# Tuning a nanobody against a sigma-54 protein

An arginine on a helix sat in the middle of this binding site, with glutamates further along the helix and an open strand edge beside it. The target was a protein annotated as RNA polymerase subunit sigma-54, from unclassified Betaproteobacteria, and the sequence used may be just one domain of it. The binder was a nanobody.

Target sequence: MQIPLQITIRDFSHSPALSSRIREKAEKLQDLHPGIVSCRVTVEELGKHQRHGHHFRARVDVRIPGKELVAHHEDEDAFAALREAFDSVRRQLEEAARPTRREIKARSPVGSA

Starting nanobody: QVQLQESGGGLVQPGGSLRLSCSASGSNIVVDDMGWYRQALGKQRELVANILIDGTIKYIDSVKGRFTISRDNAKNMVYLQMNSLKPEDTAVYFCNALILLNPGSYTLNQYWGQGTQVTVSS

Structure prediction before any mutation:
Amino acid sequence: MQIPLQITIRDFSHSPALSSRIREKAEKLQDLHPGIVSCRVTVEELGKHQRHGHHFRARVDVRIPGKELVAHHEDEDAFAALREAFDSVRRQLEEAARPTRREIKARSPVGSA
Amino acid sequence: QVQLQESGGGLVQPGGSLRLSCSASGSNIVVDDMGWYRQALGKQRELVANILIDGTIKYIDSVKGRFTISRDNAKNMVYLQMNSLKPEDTAVYFCNALILLNPGSYTLNQYWGQGTQVTVSS
Repeated sequence: MQIPLQITIRDFSHSPALSSRIREKAEKLQDLHPGIVSCRVTVEELGKHQRHGHHFRARVDVRIPGKELVAHHEDEDAFAALREAFDSVRRQLEEAARPTRREIKARSPVGSA
Repeated sequence: QVQLQESGGGLVQPGGSLRLSCSASGSNIVVDDMGWYRQALGKQRELVANILIDGTIKYIDSVKGRFTISRDNAKNMVYLQMNSLKPEDTAVYFCNALILLNPGSYTLNQYWGQGTQVTVSS
């Protein structure tokens, strides 16, 4: 399945390695969760004037039918921020796919006796 | 309107060769990464090779030494030279690109071609 993927880089130079990594992560996520209908990723360098040097924020926004799942993470390493944001969205996707305890109990009456 | 168009697929005997081509067209576009994916019957689509705008190339292990990716940035073309073809290379091959619309933007959008069939059979 081909999904729309949009990658936005803000406030630092485009890195082909970073955009390639984003594409790989999005494809792996779709392989595991075919209900995804779109993925938007933003990576932004924060605080060029901060005393800590370079900090990056990665935001991953994934849509499934009827729902938008969003996570972001900050790190001194843009690739680490990206990895953590994708991991968080993956966990949200896994949680959204699980039936609730109330739904399970309603469907499966206790014992035929 | 951005379009990716593949050509060069076909039927070939084991050990044969094919060269796939893909063009990206559209007004005011800058083509960033380009590459080739394939999807065999009953399998998920997989990367075969890509070539980044800086010239960095990546291949999956099963095609290293047999396939060569190249690009012509002036023409927005990417090529896949496929040598020593094996039956397991049979698949629909898709062109893929990340493209900036309007060169002042840092927003990249992913585009896919329609695919071209490659069949390796005696």

Nobody measured binding here: every structure and outcome came from a model that predicts structures. Residues are numbered sequentially along each chain, not by an antibody scheme.

At the start, the nanobody's CDR3 loop lay along the target strand, with Y106, L108 and Q110 making backbone hydrogen bonds to target I9, I7 and L5. On the helix, binder D33 and K58 formed salt bridges with target R23 and E24. A script chose the mutations, applying each trial's changes to the incumbent, the best design so far. All mutations were in the binder.

Trial 1. L98->H, in CDR3, made the nanobody less likely to bind, by the model. The leucine had rested against target R23, whereas the histidine variant could not be placed on the target with confidence. A polar ring may be a poor substitute for a nonpolar side chain here.

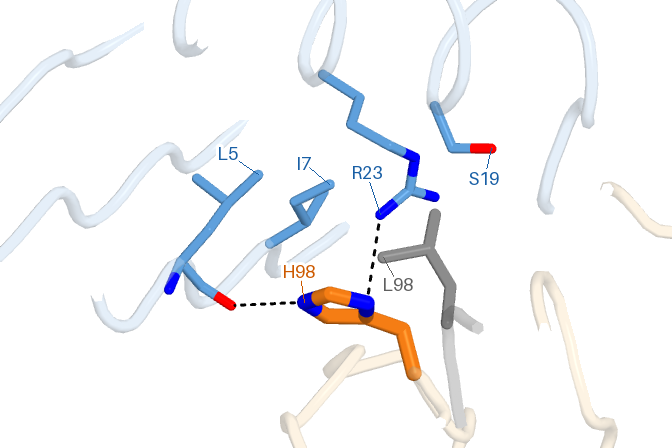
L98->H with target L5, I7, S19 and R23, showing the old side chain in gray, the new one in orange and target residues in blue. Here and below, any dashes link polar atoms that lie close in one sampled model; the discussion ignores those that don't recur across predictions.

Trial 2. With D33->E in CDR1, predicted affinity rose sharply, and this design became the incumbent. Glutamate kept the salt bridge to target R23 and also packed against it, probably thanks to its extra methylene. R23 gained a hydrogen bond from binder Y37 while losing its contacts with N96 and L98, and binder D32 picked up packing on target H14 and a hydrogen bond to S19.

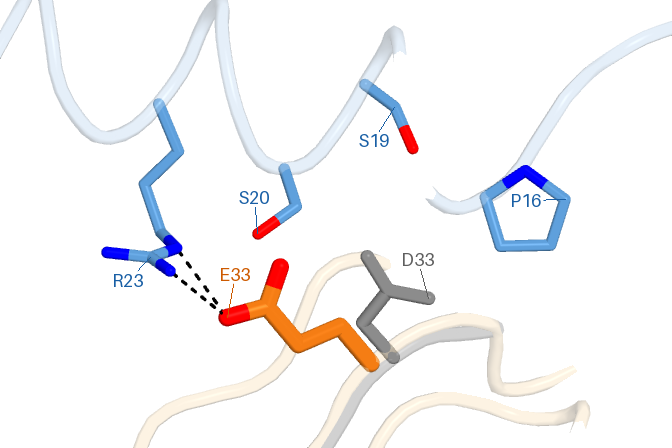
D33->E beside target P16, S19, S20 and R23.

Trial 3. D32->Y in CDR1 and L108->V in CDR3 came together, and predicted affinity fell steeply. The tyrosine still touched target H14 but lacked the aspartate's hydrogen bond to S19, while valine preserved both the backbone bond and the packing with target I7. Binder Y37 also let go of target E27, and E33 stopped packing on R23. The contacts cast more suspicion on position 32, but neither mutation was tested alone.

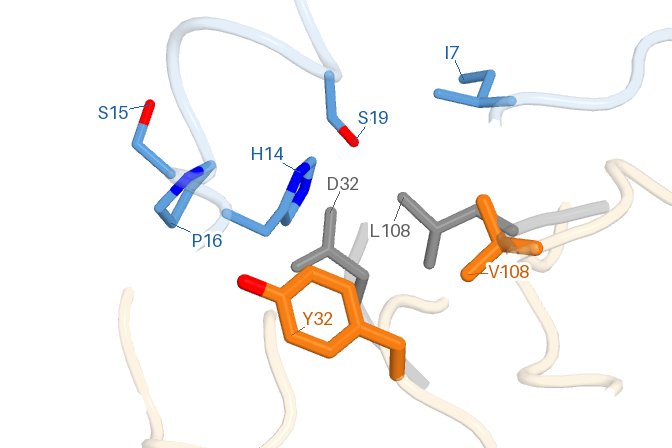
D32->Y and L108->V with target I7, H14, P16 and S19.

Trial 4. Pairing E33->N with N109->D left the design far less likely to bind, by the model. Asparagine stayed against target R23 but had no charge for a salt bridge, and D109 in CDR3 kept the hydrogen bond to target Q6. The missing charge pair is the likelier cause, although D109 may have contributed.

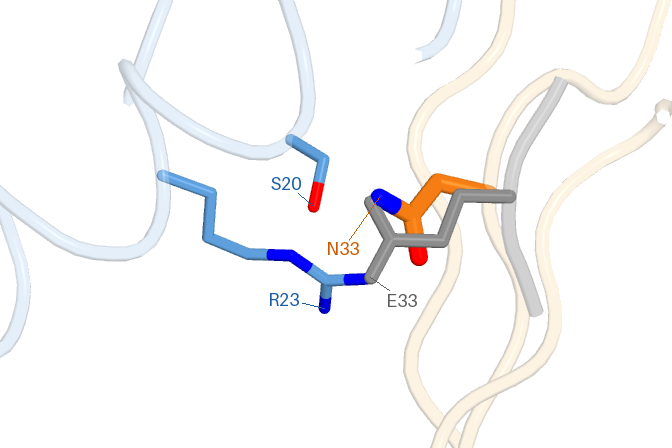
E33->N next to target S20 and R23.

Trial 5. L52->M, in CDR2, brought a large drop in predicted affinity. Both side chains lay against target P16 and S20, so the contacts do not explain the loss.

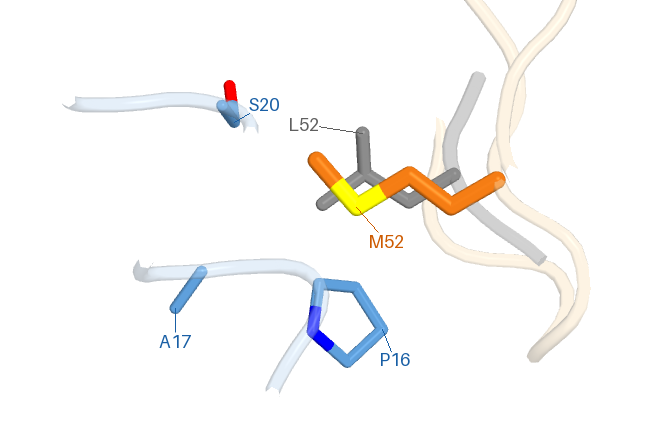
L52->M facing target P16, A17 and S20.

Trial 6. After L98->G, the model judged binding much less likely. In the incumbent, this leucine nestled against target I7 and S19, spanning strand and helix. Glycine offered no side chain to fill that space, which may be why no reliable binding arrangement emerged.

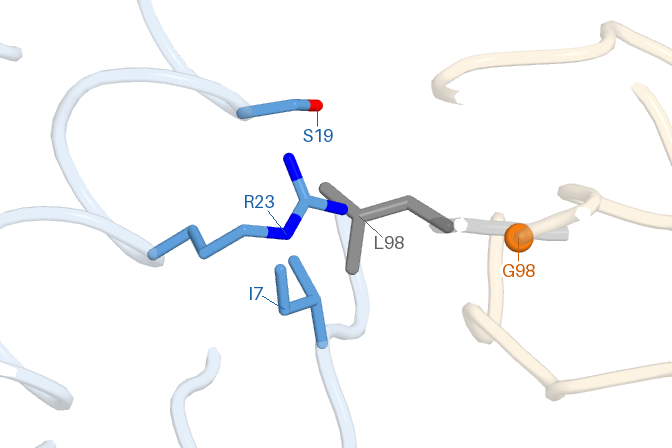
L98->G with target I7, S19 and R23.

Trial 7. L52->I lowered predicted affinity by a wide margin. Isoleucine held on to target S20 but lost P16, even as binder D32 gained contact with P16 and L98 with R23. Since methionine had kept both of leucine's contacts and also fared badly, the position seemed to depend on leucine's particular shape.

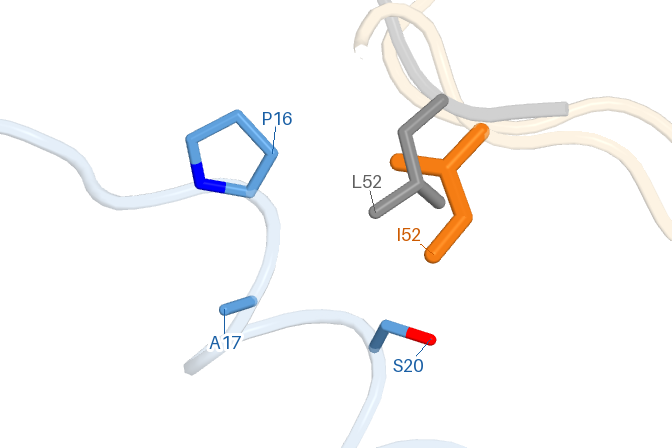
L52->I facing target P16, A17 and S20.

Trial 8. Y106->L left predicted affinity about level, and the incumbent stayed. The tyrosine's packing against target I9 disappeared, but the backbone hydrogen bond to that residue survived. This suggests that the main chain did most of the work at 106, as is common where strands pair.

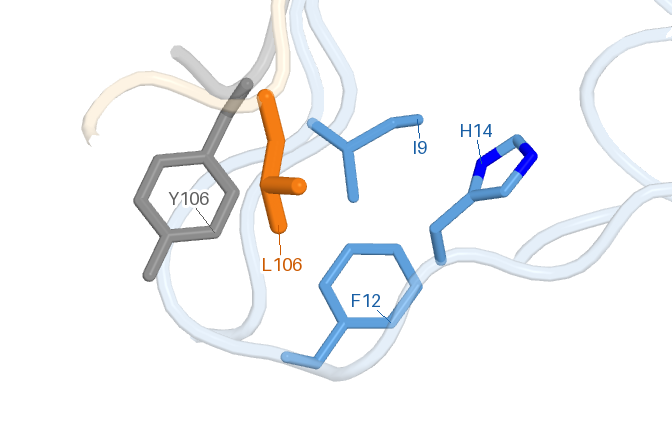
Y106->L near target I9, F12 and H14.

Trial 9. Predicted affinity fell with E33->Y. Tyrosine lay against target R23 and hydrogen-bonded to it, but the salt bridge was gone. A neutral partner apparently served the arginine less well than glutamate's carboxylate.

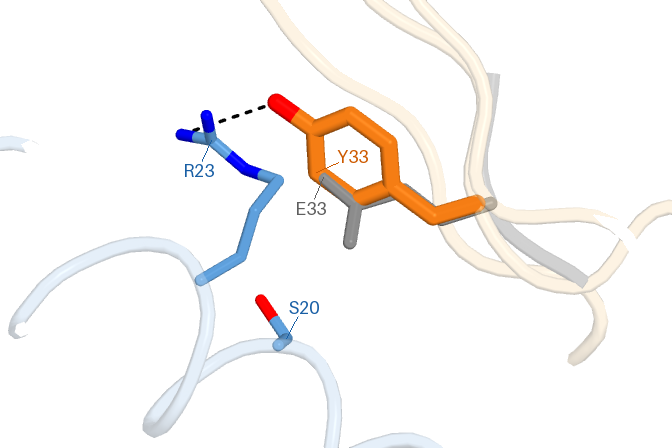
E33->Y next to target S20 and R23.

Trial 10. L108->Q made binding less likely, according to the model. Glutamine retained the backbone bond to target I7 but traded packing on that residue for a hydrogen bond to target S19. Contacts gained by binder D32, E33 and L98 did not rescue the design, so nonpolar cover for I7 was probably worth more.

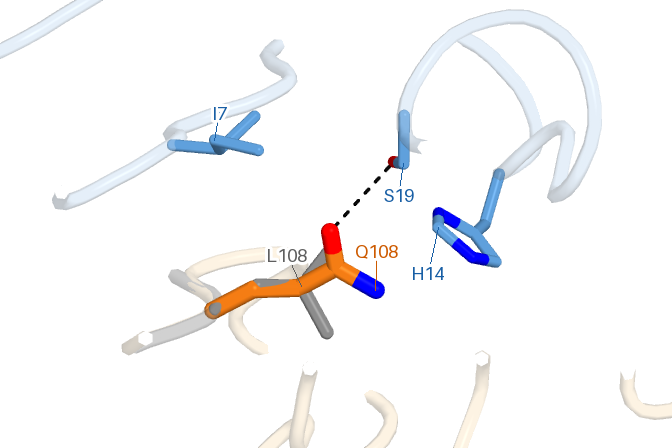
L108->Q with target I7, H14 and S19.

Trial 11. I53->T, in CDR2, made little difference to predicted affinity and was not kept. Isoleucine had leaned on target P16, which the smaller threonine only grazed, and binder E33 gained a hydrogen bond to target S20. Either the proline contact mattered little or the changes offset each other.

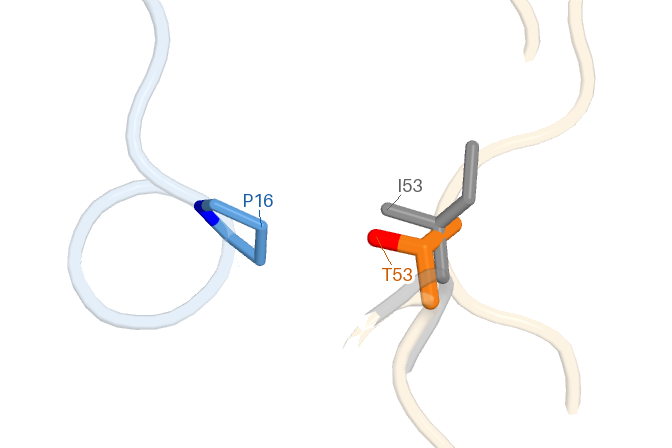
I53->T beside target P16.

Trial 12. The framework mutation K58->G sent predicted affinity far down. Removing the lysine erased the salt bridge to target E24, and the packing of binder E33 on R23, L52 on S20 and I53 on P16 went too. The charge pair may have held this side of the nanobody against the helix, though glycine could also have loosened the backbone.

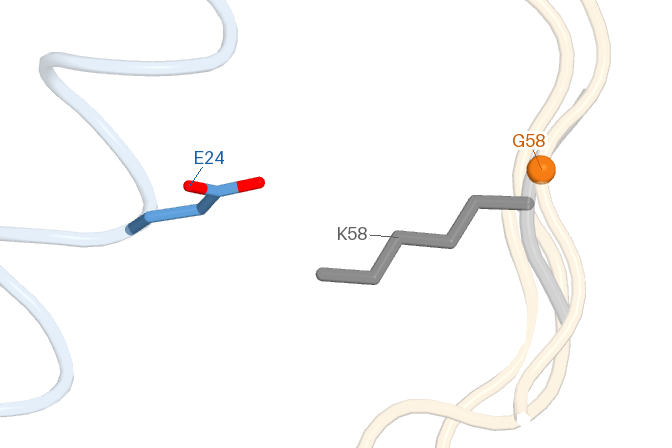
K58->G opposite target E24.

Trial 13. Y106->H and N109->Y together made the design more likely to bind, by the model, and both passed into the new incumbent. Histidine kept the backbone bond to target I9 without the old packing. Y109 replaced a hydrogen bond to target Q6 with packing against it, while binder T107 stopped packing there and E33 gained a hydrogen bond to target S20. The tolerance of position 106 in trial 8 hints that the new tyrosine mattered, but no variant separated the two.

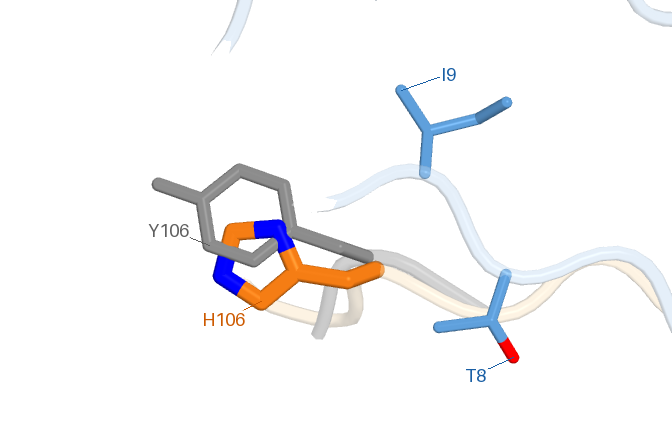
Y106->H alongside target T8 and I9.

Trial 14. N96->L, in CDR3, raised predicted affinity and was carried forward. Asparagine had only brushed target R23 and E27, whereas leucine settled against R23, as did binder Y37 and Q110. Arginine has a long hydrocarbon stem below its charged tip, and enclosing it plausibly outweighed the loss of the hydrogen bond from binder D32 to target S19.

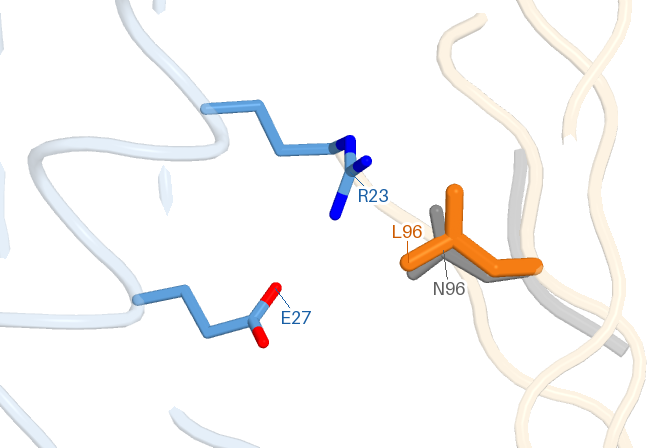
N96->L with target R23 and E27.

Trial 15. Combining L52->V with L96->I lowered predicted affinity. Valine reached target P16 but no longer S20, isoleucine still met target R23, and binder L108 gained contact with target H14 and S19. The result fit the earlier sensitivity of position 52, although I96 may have shared the blame.

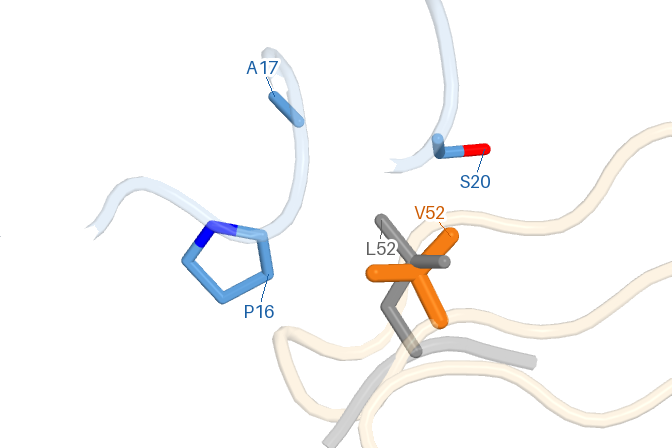
L52->V facing target P16, A17 and S20.

Trial 16. The model found the nanobody less likely to bind with E33->L. Glutamate had hydrogen-bonded to target S20 and held R23 through both packing and a salt bridge, while leucine merely rested on S20. New hydrogen bonds elsewhere, including one from binder Q110 to R23, seemingly could not replace the charge.

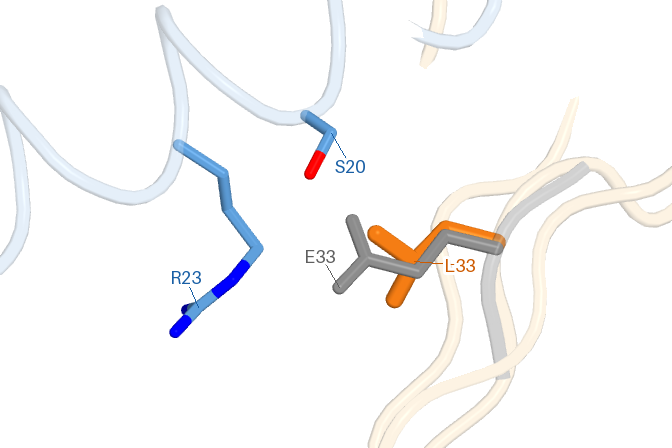
E33->L next to target S20 and R23.

Trial 17. E33->D and Y109->N restored two starting residues, and predicted affinity plunged. E33 had engaged target S20 and R23, and Y109 had covered Q6, but the variant gave no trustworthy complex to compare. Trial 2 suggests that shortening the acid was costly, while the share due to position 109 is unknown.

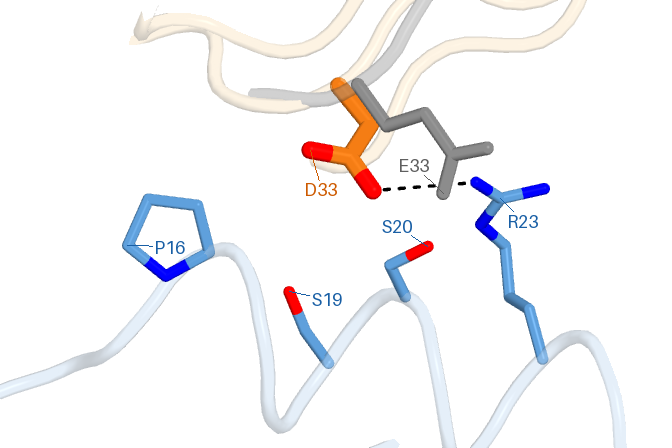
E33->D beside target P16, S19, S20 and R23.

Trial 18. With I53->F, predicted affinity was essentially unchanged, so the incumbent remained. Phenylalanine gave up the contact with target P16 and found no lasting replacement. Binder D32 lost its packing on target H14 and P16 but regained its hydrogen bond to S19. As with threonine, the side chain at 53 appeared to count for little.

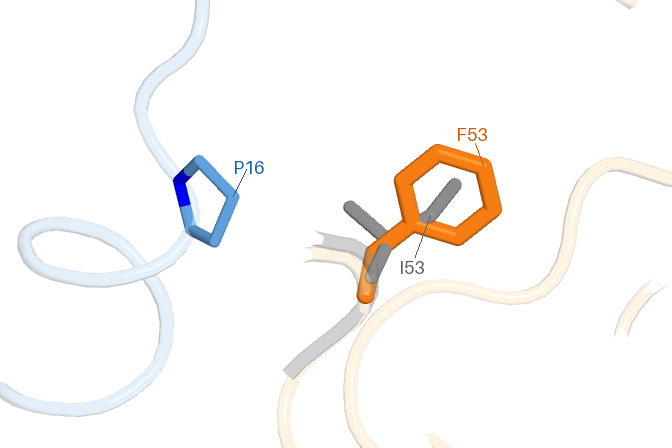
I53->F beside target P16.

The best design overall came from trial 14 and carried D33->E, N96->L, Y106->H and N109->Y. Its interface was predicted with confidence, and by the model it was far more likely to bind than the starting nanobody.

Final nanobody: QVQLQESGGGLVQPGGSLRLSCSASGSNIVVDEMGWYRQALGKQRELVANILIDGTIKYIDSVKGRFTISRDNAKNMVYLQMNSLKPEDTAVYFCLALILLNPGSHTLYQYWGQGTQVTVSS

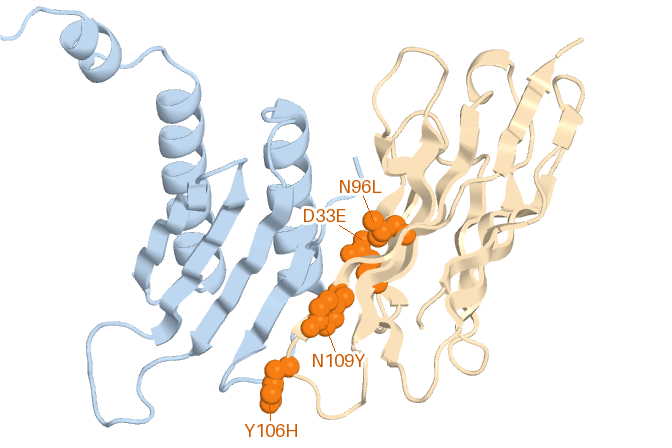
The final complex, with the target in pale blue, the binder in pale orange and side chains that differ from the start as orange spheres.

The predictions favored a binder built around target R23, with glutamate at 33 for charge and reach, leucine at 96 for nonpolar packing, and Y37 hydrogen-bonding to both R23 and E27. Elsewhere on the helix, they favored lysine at 58 opposite target E24 and leucine at 52 over P16 and S20. Along the target strand, the preferred designs kept the backbone pairing of binder 106, 108 and 110, with leucines at 98 and 108 covering target I7. Aspartate at 32 and tyrosine at 109 had support only from paired mutations, while 53 and 106 tolerated the side chains tried. The changes to avoid, by the model, were a shorter or uncharged residue at 33, loss of the lysine at 58, histidine or glycine at 98, a polar residue such as glutamine at 108, and even conservative replacements for leucine at 52.